Student: What holds this nanobody against its target, a STAS domain-containing protein from Alicyclobacillaceae?

Target: MSLSVQVTQASPQSAVVKVEGEVDIFTVDHLLAAIEKCNAKTIVLNCEGLVFIDSTGIGLLLRKMVELKEQGINVTFDSVPEPIDAILDEMGIYEILDELNGR

Starting binder: QVQLQESGGGLVQPGGSLRLSCAASGSGIRLILSGWYRQVPGKERELVATILGEDNPGFADSARGRFTISRGNAKNTVYLQMNNLKPEDTAVYYCWSLVMRGGISETWGQGTQVTVSS

This is the structural model for those sequences.
Amino acid sequence: MSLSVQVTQASPQSAVVKVEGEVDIFTVDHLLAAIEKCNAKTIVLNCEGLVFIDSTGIGLLLRKMVELKEQGINVTFDSVPEPIDAILDEMGIYEILDELNGR
Amino acid sequence: QVQLQESGGGLVQPGGSLRLSCAASGSGIRLILSGWYRQVPGKERELVATILGEDNPGFADSARGRFTISRGNAKNTVYLQMNNLKPEDTAVYYCWSLVMRGGISETWGQGTQVTVSS
């Protein structure tokens, strides 16, 4: 079992998506489907259990975040483990997220 | 405003090769994430390959080991090299990118037909 995703509706306008395991081309659609089903304006990805993410997983997730931002829905990362944080930083993802959020 | 133009599709025999190109037009643009999808009539588009930035490729199982994806040197161009082609690779291939130009937006090409038939 390489990916587990659990959605919690924190309020009528916010949801938390808990991500555990690996996000790659084989699993990312499961994560994207969970995000798409959230009925919220703010979606927080709790990444505490994330142990692996590759460029395809990051890229497709970023694409979904751009799509949702155009719909007024903000997706943010929370509790990113240090090894994953380093990968995202090296790939320039945080720079891209700053641009997406108007910073 | 940013346009993607595919080229390189065509008819090829099984076992053959094709190289698809995707050129982004416009000034002051930066391709953040690019990729190729393909679609057989009556089916959903499926991912073939992605490239994040200039050098982080990823591949669907159907493409792994047979296809490569790359960026052109001084140009905003994305290439898909397809080797050892099979009849099941027959589809319309679409280039796709997230493009940064004063903001981030998604754009698609018009598609190019690839037909693998003896």

Tutor: All structures and binding effects here are computed, reflecting a structure prediction model's assessment of the interface rather than any measurement. Numbering is sequential along each chain.

The binder covers a mostly helical surface. Its Leu52 rests on target Ser55, Met91 and Ile93, its Leu98 on Leu62, Arg63 and Val66, and its Ile104 on Val66, Ile96, Glu99 and Leu100. Binder Tyr37, Trp96, Glu106 and Trp108 surround target Arg63.

Student: The first trial is L33I+L52F, changing that Leu52 and Leu33, which touches target Gly59. What happens?

Tutor: It is a far better predicted binder and becomes the baseline. Ile33 keeps its contact, while Phe52 adds target Gly59 and Leu62. The ring probably fills this hydrophobic patch more fully, though neither mutation is tested alone.

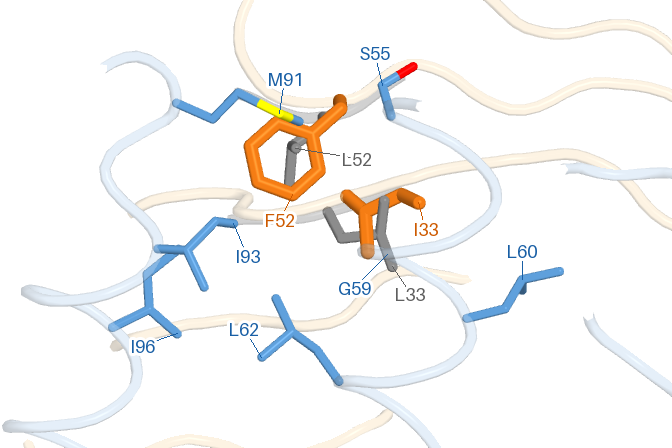
L33I+L52F, old side chains gray and new ones orange, near target Gly59, Leu62 and Met91 in blue. These views use one predicted model apiece and draw its polar contacts as dashes; a bond that most other predictions lack is treated as absent in the text.

Student: And F52I+N56T+M100H? Besides that ring, it changes Asn56, with its backbone hydrogen bond to target Ser55, and Met100, against target Ile96 and Glu99.

Tutor: This is computed to be strongly unfavorable. No reliable bound arrangement emerges, so losing the ring is only one suspect.

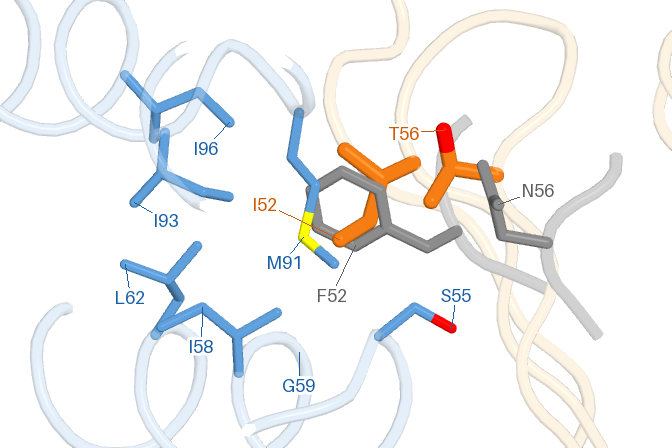
F52I+N56T near target Ser55, Met91 and Ile93.

Student: What about R30I+L98T? Arg30 forms a salt bridge with target Glu95, and Leu98 covers target Leu62, Arg63 and Val66.

Tutor: It is a much poorer predicted binder. Ile30 finds no lasting partner, and Thr98 only grazes Arg63 and Val66. Threonine may be too short and polar here.

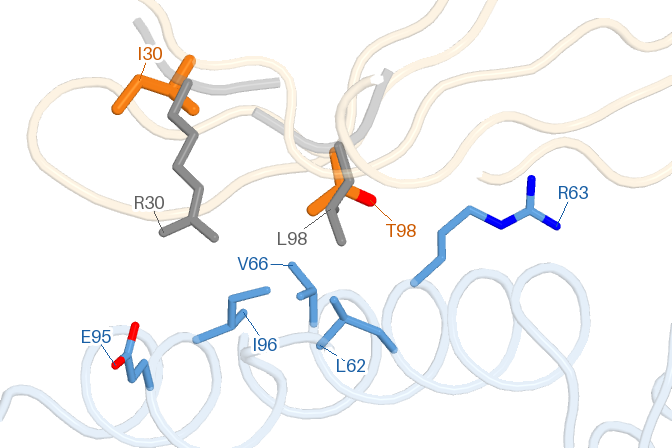
R30I+L98T near target Leu62, Arg63, Val66 and Glu95.

Student: F52D+E106Q replaces the ring and Glu106, which pairs with target Arg63 but lies near target Glu67.

Tutor: The pair is computed to be very unfavorable, leaving the binder's placement uncertain. Burying a charge among hydrophobic residues is probably costly, and glutamine cannot keep the salt bridge.

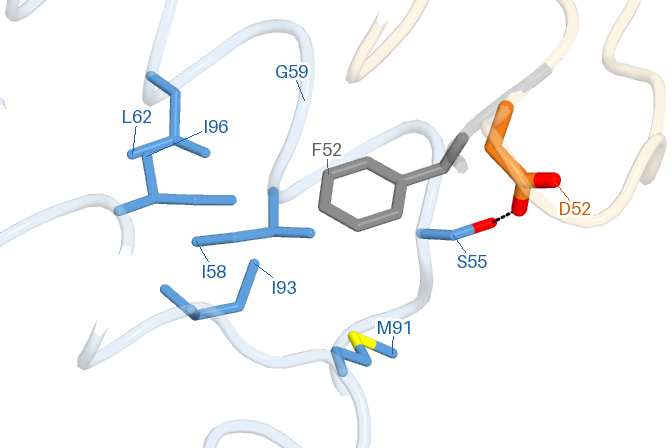
F52D near target Leu62, Met91 and Ile93.

Student: How does R30E+I104F fare? Arg30 pairs with target Glu95, and Ile104 meets target Val66, Ile96, Glu99 and Leu100.

Tutor: It is a poorer predicted binder. Phe104 keeps those neighbors, but Glu30 has no stable contact and binder Ile32 leaves target Ile96. Charge repulsion or the ring's bulk could be responsible.

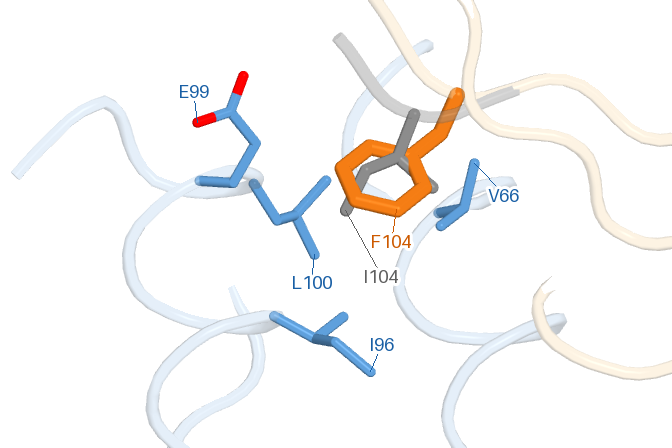
I104F near target Val66, Ile96, Glu99 and Leu100.

Student: L98V+G102Q changes the leucine spanning target Leu62, Arg63 and Val66, and a glycine brushing target Glu99.

Tutor: That is computed to be unfavorable. Val98 retains only Arg63, and Gln102 makes no lasting contact. Valine seems to lack the reach.

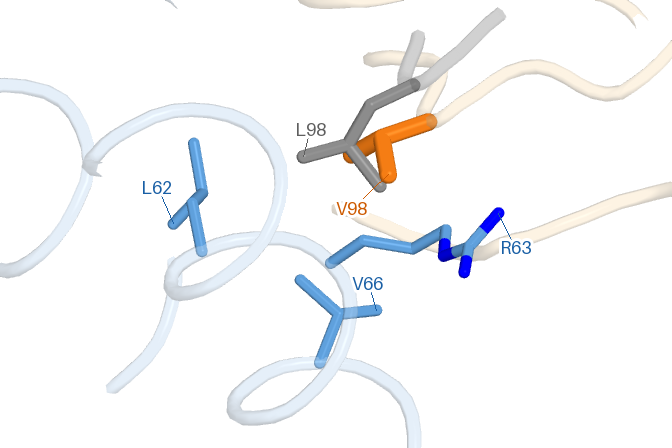
L98V near target Leu62, Arg63 and Val66.

Student: And L98V+I104L, where both original residues touch target Val66?

Tutor: A poorer predicted binder results. Neither replacement holds Val66, suggesting that covering this hydrophobic side chain matters.

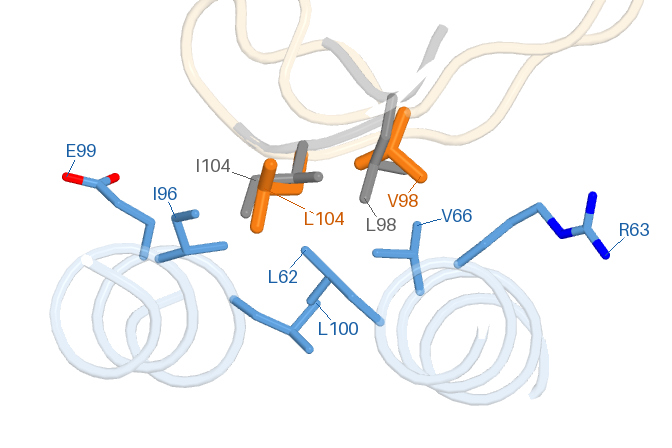
L98V+I104L near target Arg63, Val66 and Ile96.

Student: F59I+L98I+I104L alters the same pair, plus Phe59, which skims target Ile25.

Tutor: It is computed to be unfavorable. Ile59 still skims, and Val66 stays covered, but Ile98 loses target Leu62 and Leu104 loses target Glu99. Leucine and isoleucine are equal in size, so branching may matter.

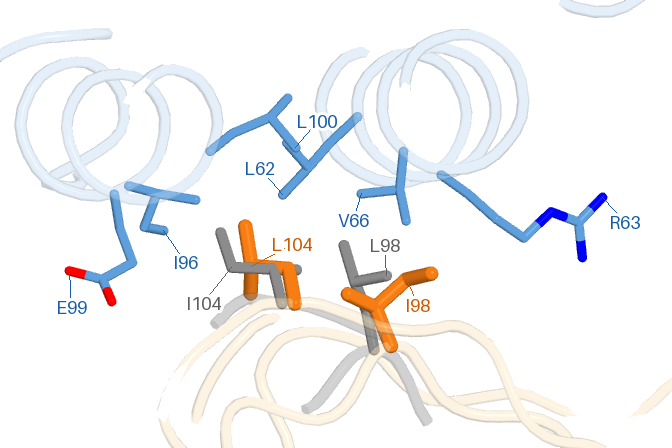
L98I+I104L near target Leu62, Val66 and Glu99.

Student: What of I33V+N56Q+W96Q? Ile33 touches target Gly59, Asn56 bonds to target Ser55, and Trp96 lies on target Leu60 and Arg63.

Tutor: Predicted binding is about the same, so the baseline stays. Val33 keeps Gly59, Gln56 rests on Ser55, and Gln96 only grazes Arg63. New contacts from binder Leu47 and Trp108 to Leu60 and Arg63 may compensate.

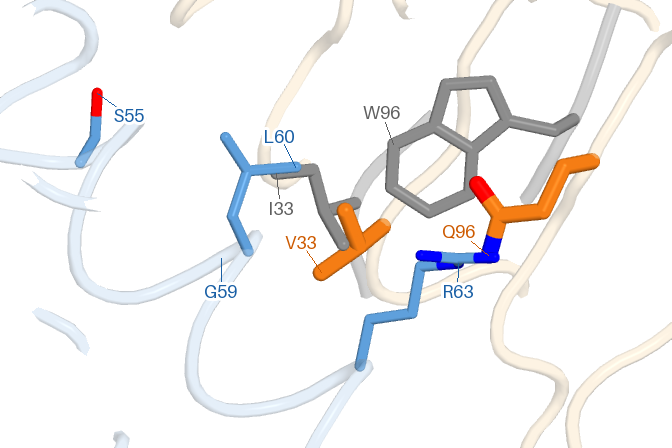
I33V+W96Q near target Gly59, Leu60 and Arg63.

Student: I33V+G103Y changes that contact with target Gly59 and a glycine just reaching target Glu99.

Tutor: This is computed to be roughly neutral and is not kept. Val33 appears to do the isoleucine's job, while Tyr103 finds no regular partner.

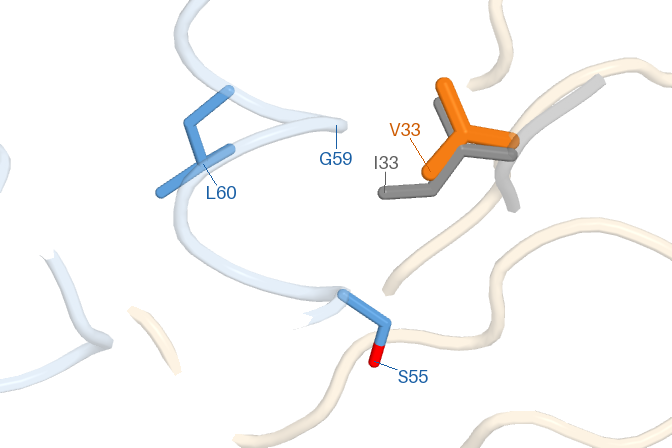
I33V near target Ser55, Gly59 and Leu60.

Student: And T50I+G102R? Thr50 hydrogen-bonds to target Thr56, and Gly102 brushes target Glu99.

Tutor: The result is a poorer predicted binder. Ile50 still touches Thr56 but has no hydroxyl for the bond, a plausible cost. Arg102 forms no salt bridge with Glu99.

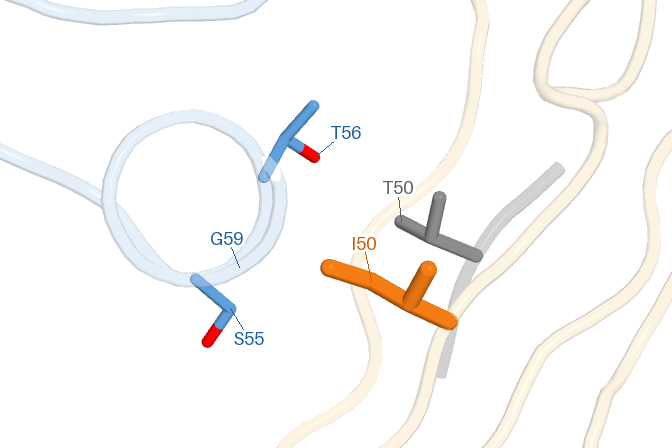
T50I near target Ser55, Thr56 and Gly59.

Student: R30K+F52Y+S105N alters the bridge to target Glu95, the ring on target Met91, and a serine grazing target Val66.

Tutor: It is a comparable predicted binder, and the baseline stands. Tyr52 loses target Leu62 but hydrogen-bonds to Met91's backbone, and Asn105 brushes target Glu70. Lys30 drops the bridge, which may therefore be dispensable.

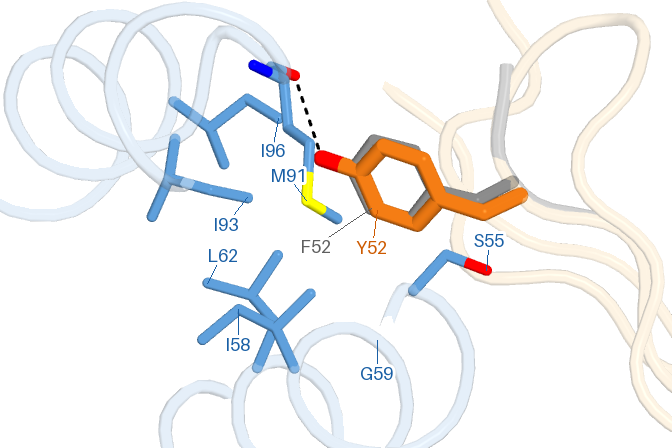
F52Y near target Leu62, Met91 and Ile93.

Student: What about I32W+I33V+L98I? These positions touch target Ile96, Gly59 and the Leu62 patch, respectively.

Tutor: Together they are computed to be highly unfavorable, with no dependable complex. Val33 is tolerated elsewhere and Ile98 accompanies a smaller loss, so crowding by Trp32 is a reasonable guess.

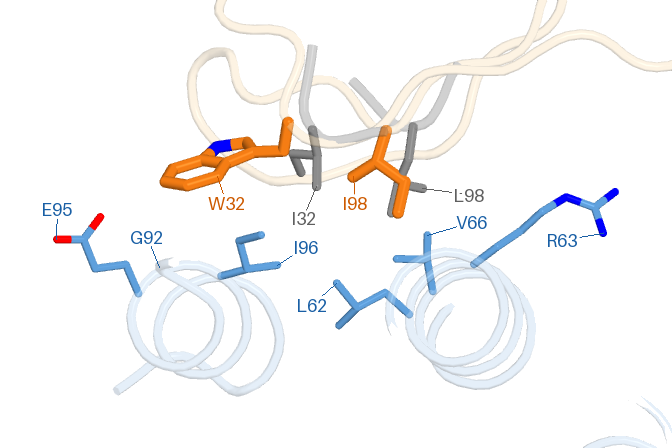
I32W+L98I near target Leu62, Val66 and Ile96.

Student: L98Y+M100N replaces the leucine on that patch and the methionine on target Ile96 and Glu99.

Tutor: That makes a far poorer predicted binder, without a trustworthy placement. Tyrosine may be too bulky, but there are no contacts to confirm it.

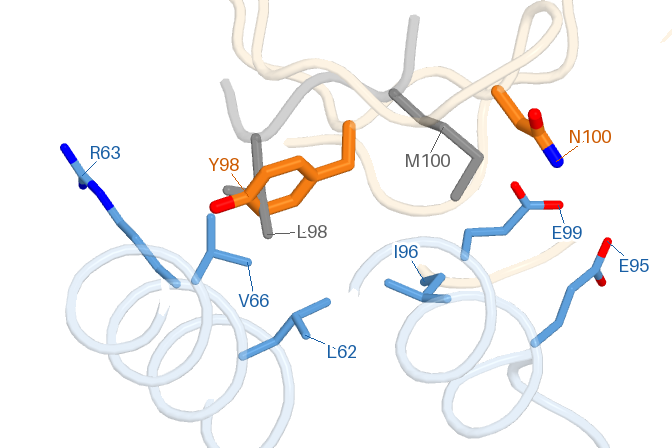
L98Y+M100N near target Arg63, Val66 and Glu99.

Student: And F59Y+L98W+S105I, changing that leucine and the light contacts with target Ile25 and Val66?

Tutor: It is computed to be strongly unfavorable, and the binding geometry is unresolved. Again, a large ring may not fit at binder position 98.

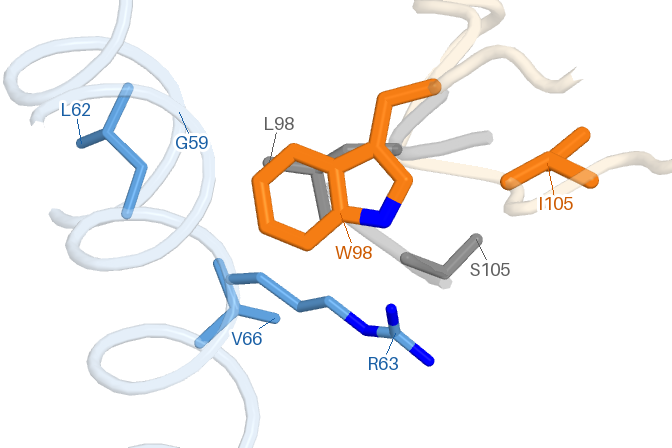
L98W+S105I near target Leu62, Arg63 and Val66.

Student: F52L+L98E+I104V changes three residues that together cover target Met91, Leu62, Val66 and Ile96.

Tutor: This is a much poorer predicted binder, with no convincing bound structure. Shrinking two hydrophobic side chains and charging another probably undermines the core.

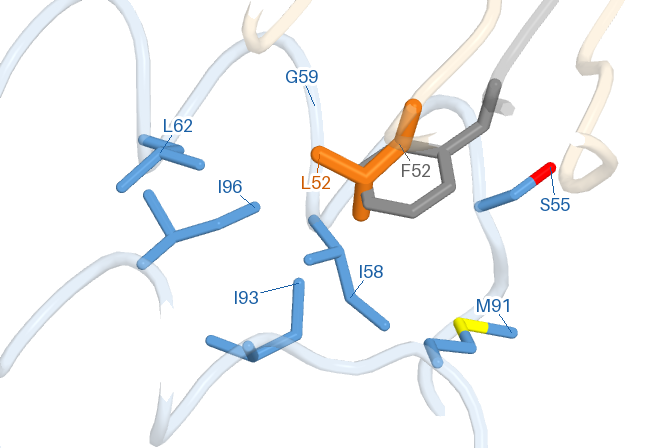
F52L near target Leu62, Met91 and Ile93.

Student: How about N56R+M100S? Asn56 has the backbone bond to target Ser55, and Met100 lies on target Ile96 and Glu99.

Tutor: It is computed to be favorable, and both mutations join the baseline. Arg56 keeps the bond and leans on target Ser55 and Met91. Ser100 hydrogen-bonds to Glu99, which also gains a salt bridge from binder Arg30. Either the added packing or the polar pairing could help.

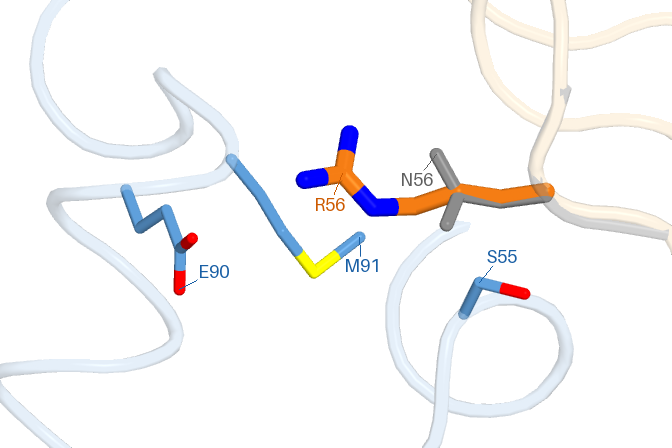
N56R near target Ser55, Glu90 and Met91.

Student: I32T+S100E changes Ile32, on target Ile96, and the serine bonded to target Glu99.

Tutor: A far poorer predicted binder results. Thr32 still touches Ile96, but Glu100 puts negative charge beside Glu99, and binder Arg30 loses its bridge there. Repulsion likely contributes.

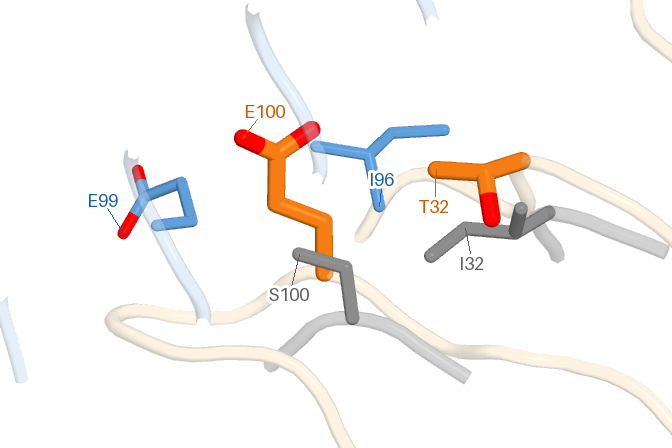
I32T+S100E near target Ile96 and Glu99.

Student: And L31I+I33V+P57T? Leu31 has no regular target contact, Ile33 touches target Gly59, and Pro57 grazes target Ser55.

Tutor: It is a better predicted binder and becomes the baseline. The replacements make much the same contacts. Binder Phe52 trades target Ser55 for Leu62, and binder Arg56 loses its backbone bond. These shifts do not clearly explain the gain.

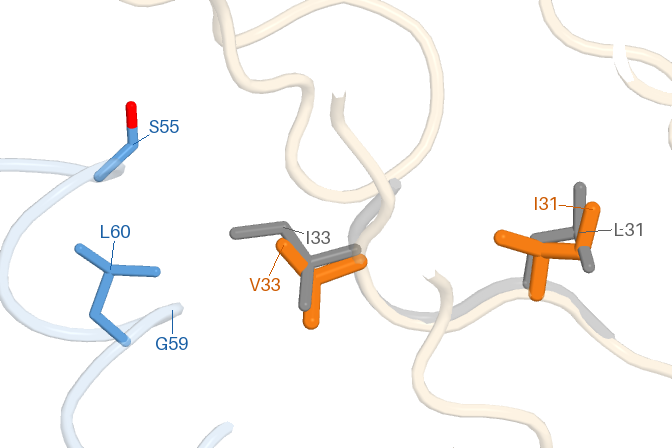
L31I+I33V with target Ser55, Gly59 and Leu60.

Student: Which design is best overall?

Tutor: That baseline, a far better predicted binder than the start, with a confidently modelled interface. It carries L31I+L33V+L52F+N56R+P57T+M100S.

Final binder: QVQLQESGGGLVQPGGSLRLSCAASGSGIRIIVSGWYRQVPGKERELVATIFGEDRTGFADSARGRFTISRGNAKNTVYLQMNNLKPEDTAVYYCWSLVSRGGISETWGQGTQVTVSS

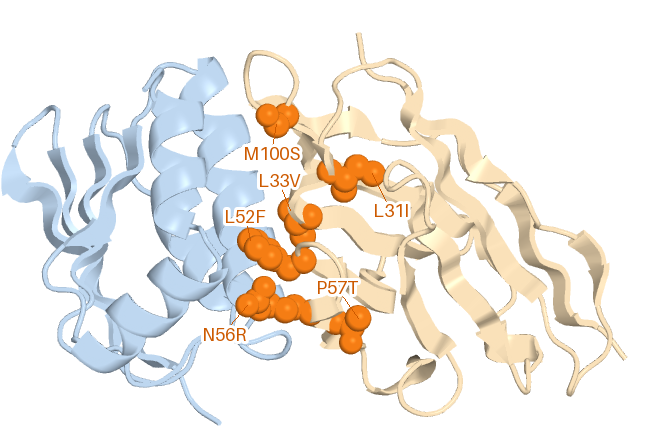
The final complex, target pale blue and binder pale orange, with side chains that differ from the start as orange spheres.

Student: So what does this target want from a binder?

Tutor: The predictions favor a closely fitted hydrophobic core, though grouped mutations leave individual credit uncertain. That means an aromatic ring at binder position 52 against target Met91 and Ile93, leucine at 98 across target Leu62, Arg63 and Val66, and isoleucines at 32 and 104 on target Ile96. Valine or isoleucine suits binder position 33.

Around that core, they favor binder Thr50 bonding to target Thr56, Arg56 lying on target Met91, Tyr37 and Glu106 holding target Arg63, and Ser100 and Arg30 meeting target Glu99. They argue against negative charge in the core or beside Glu99, large rings at binder positions 32 and 98, and shortening or rebranching binder Leu98.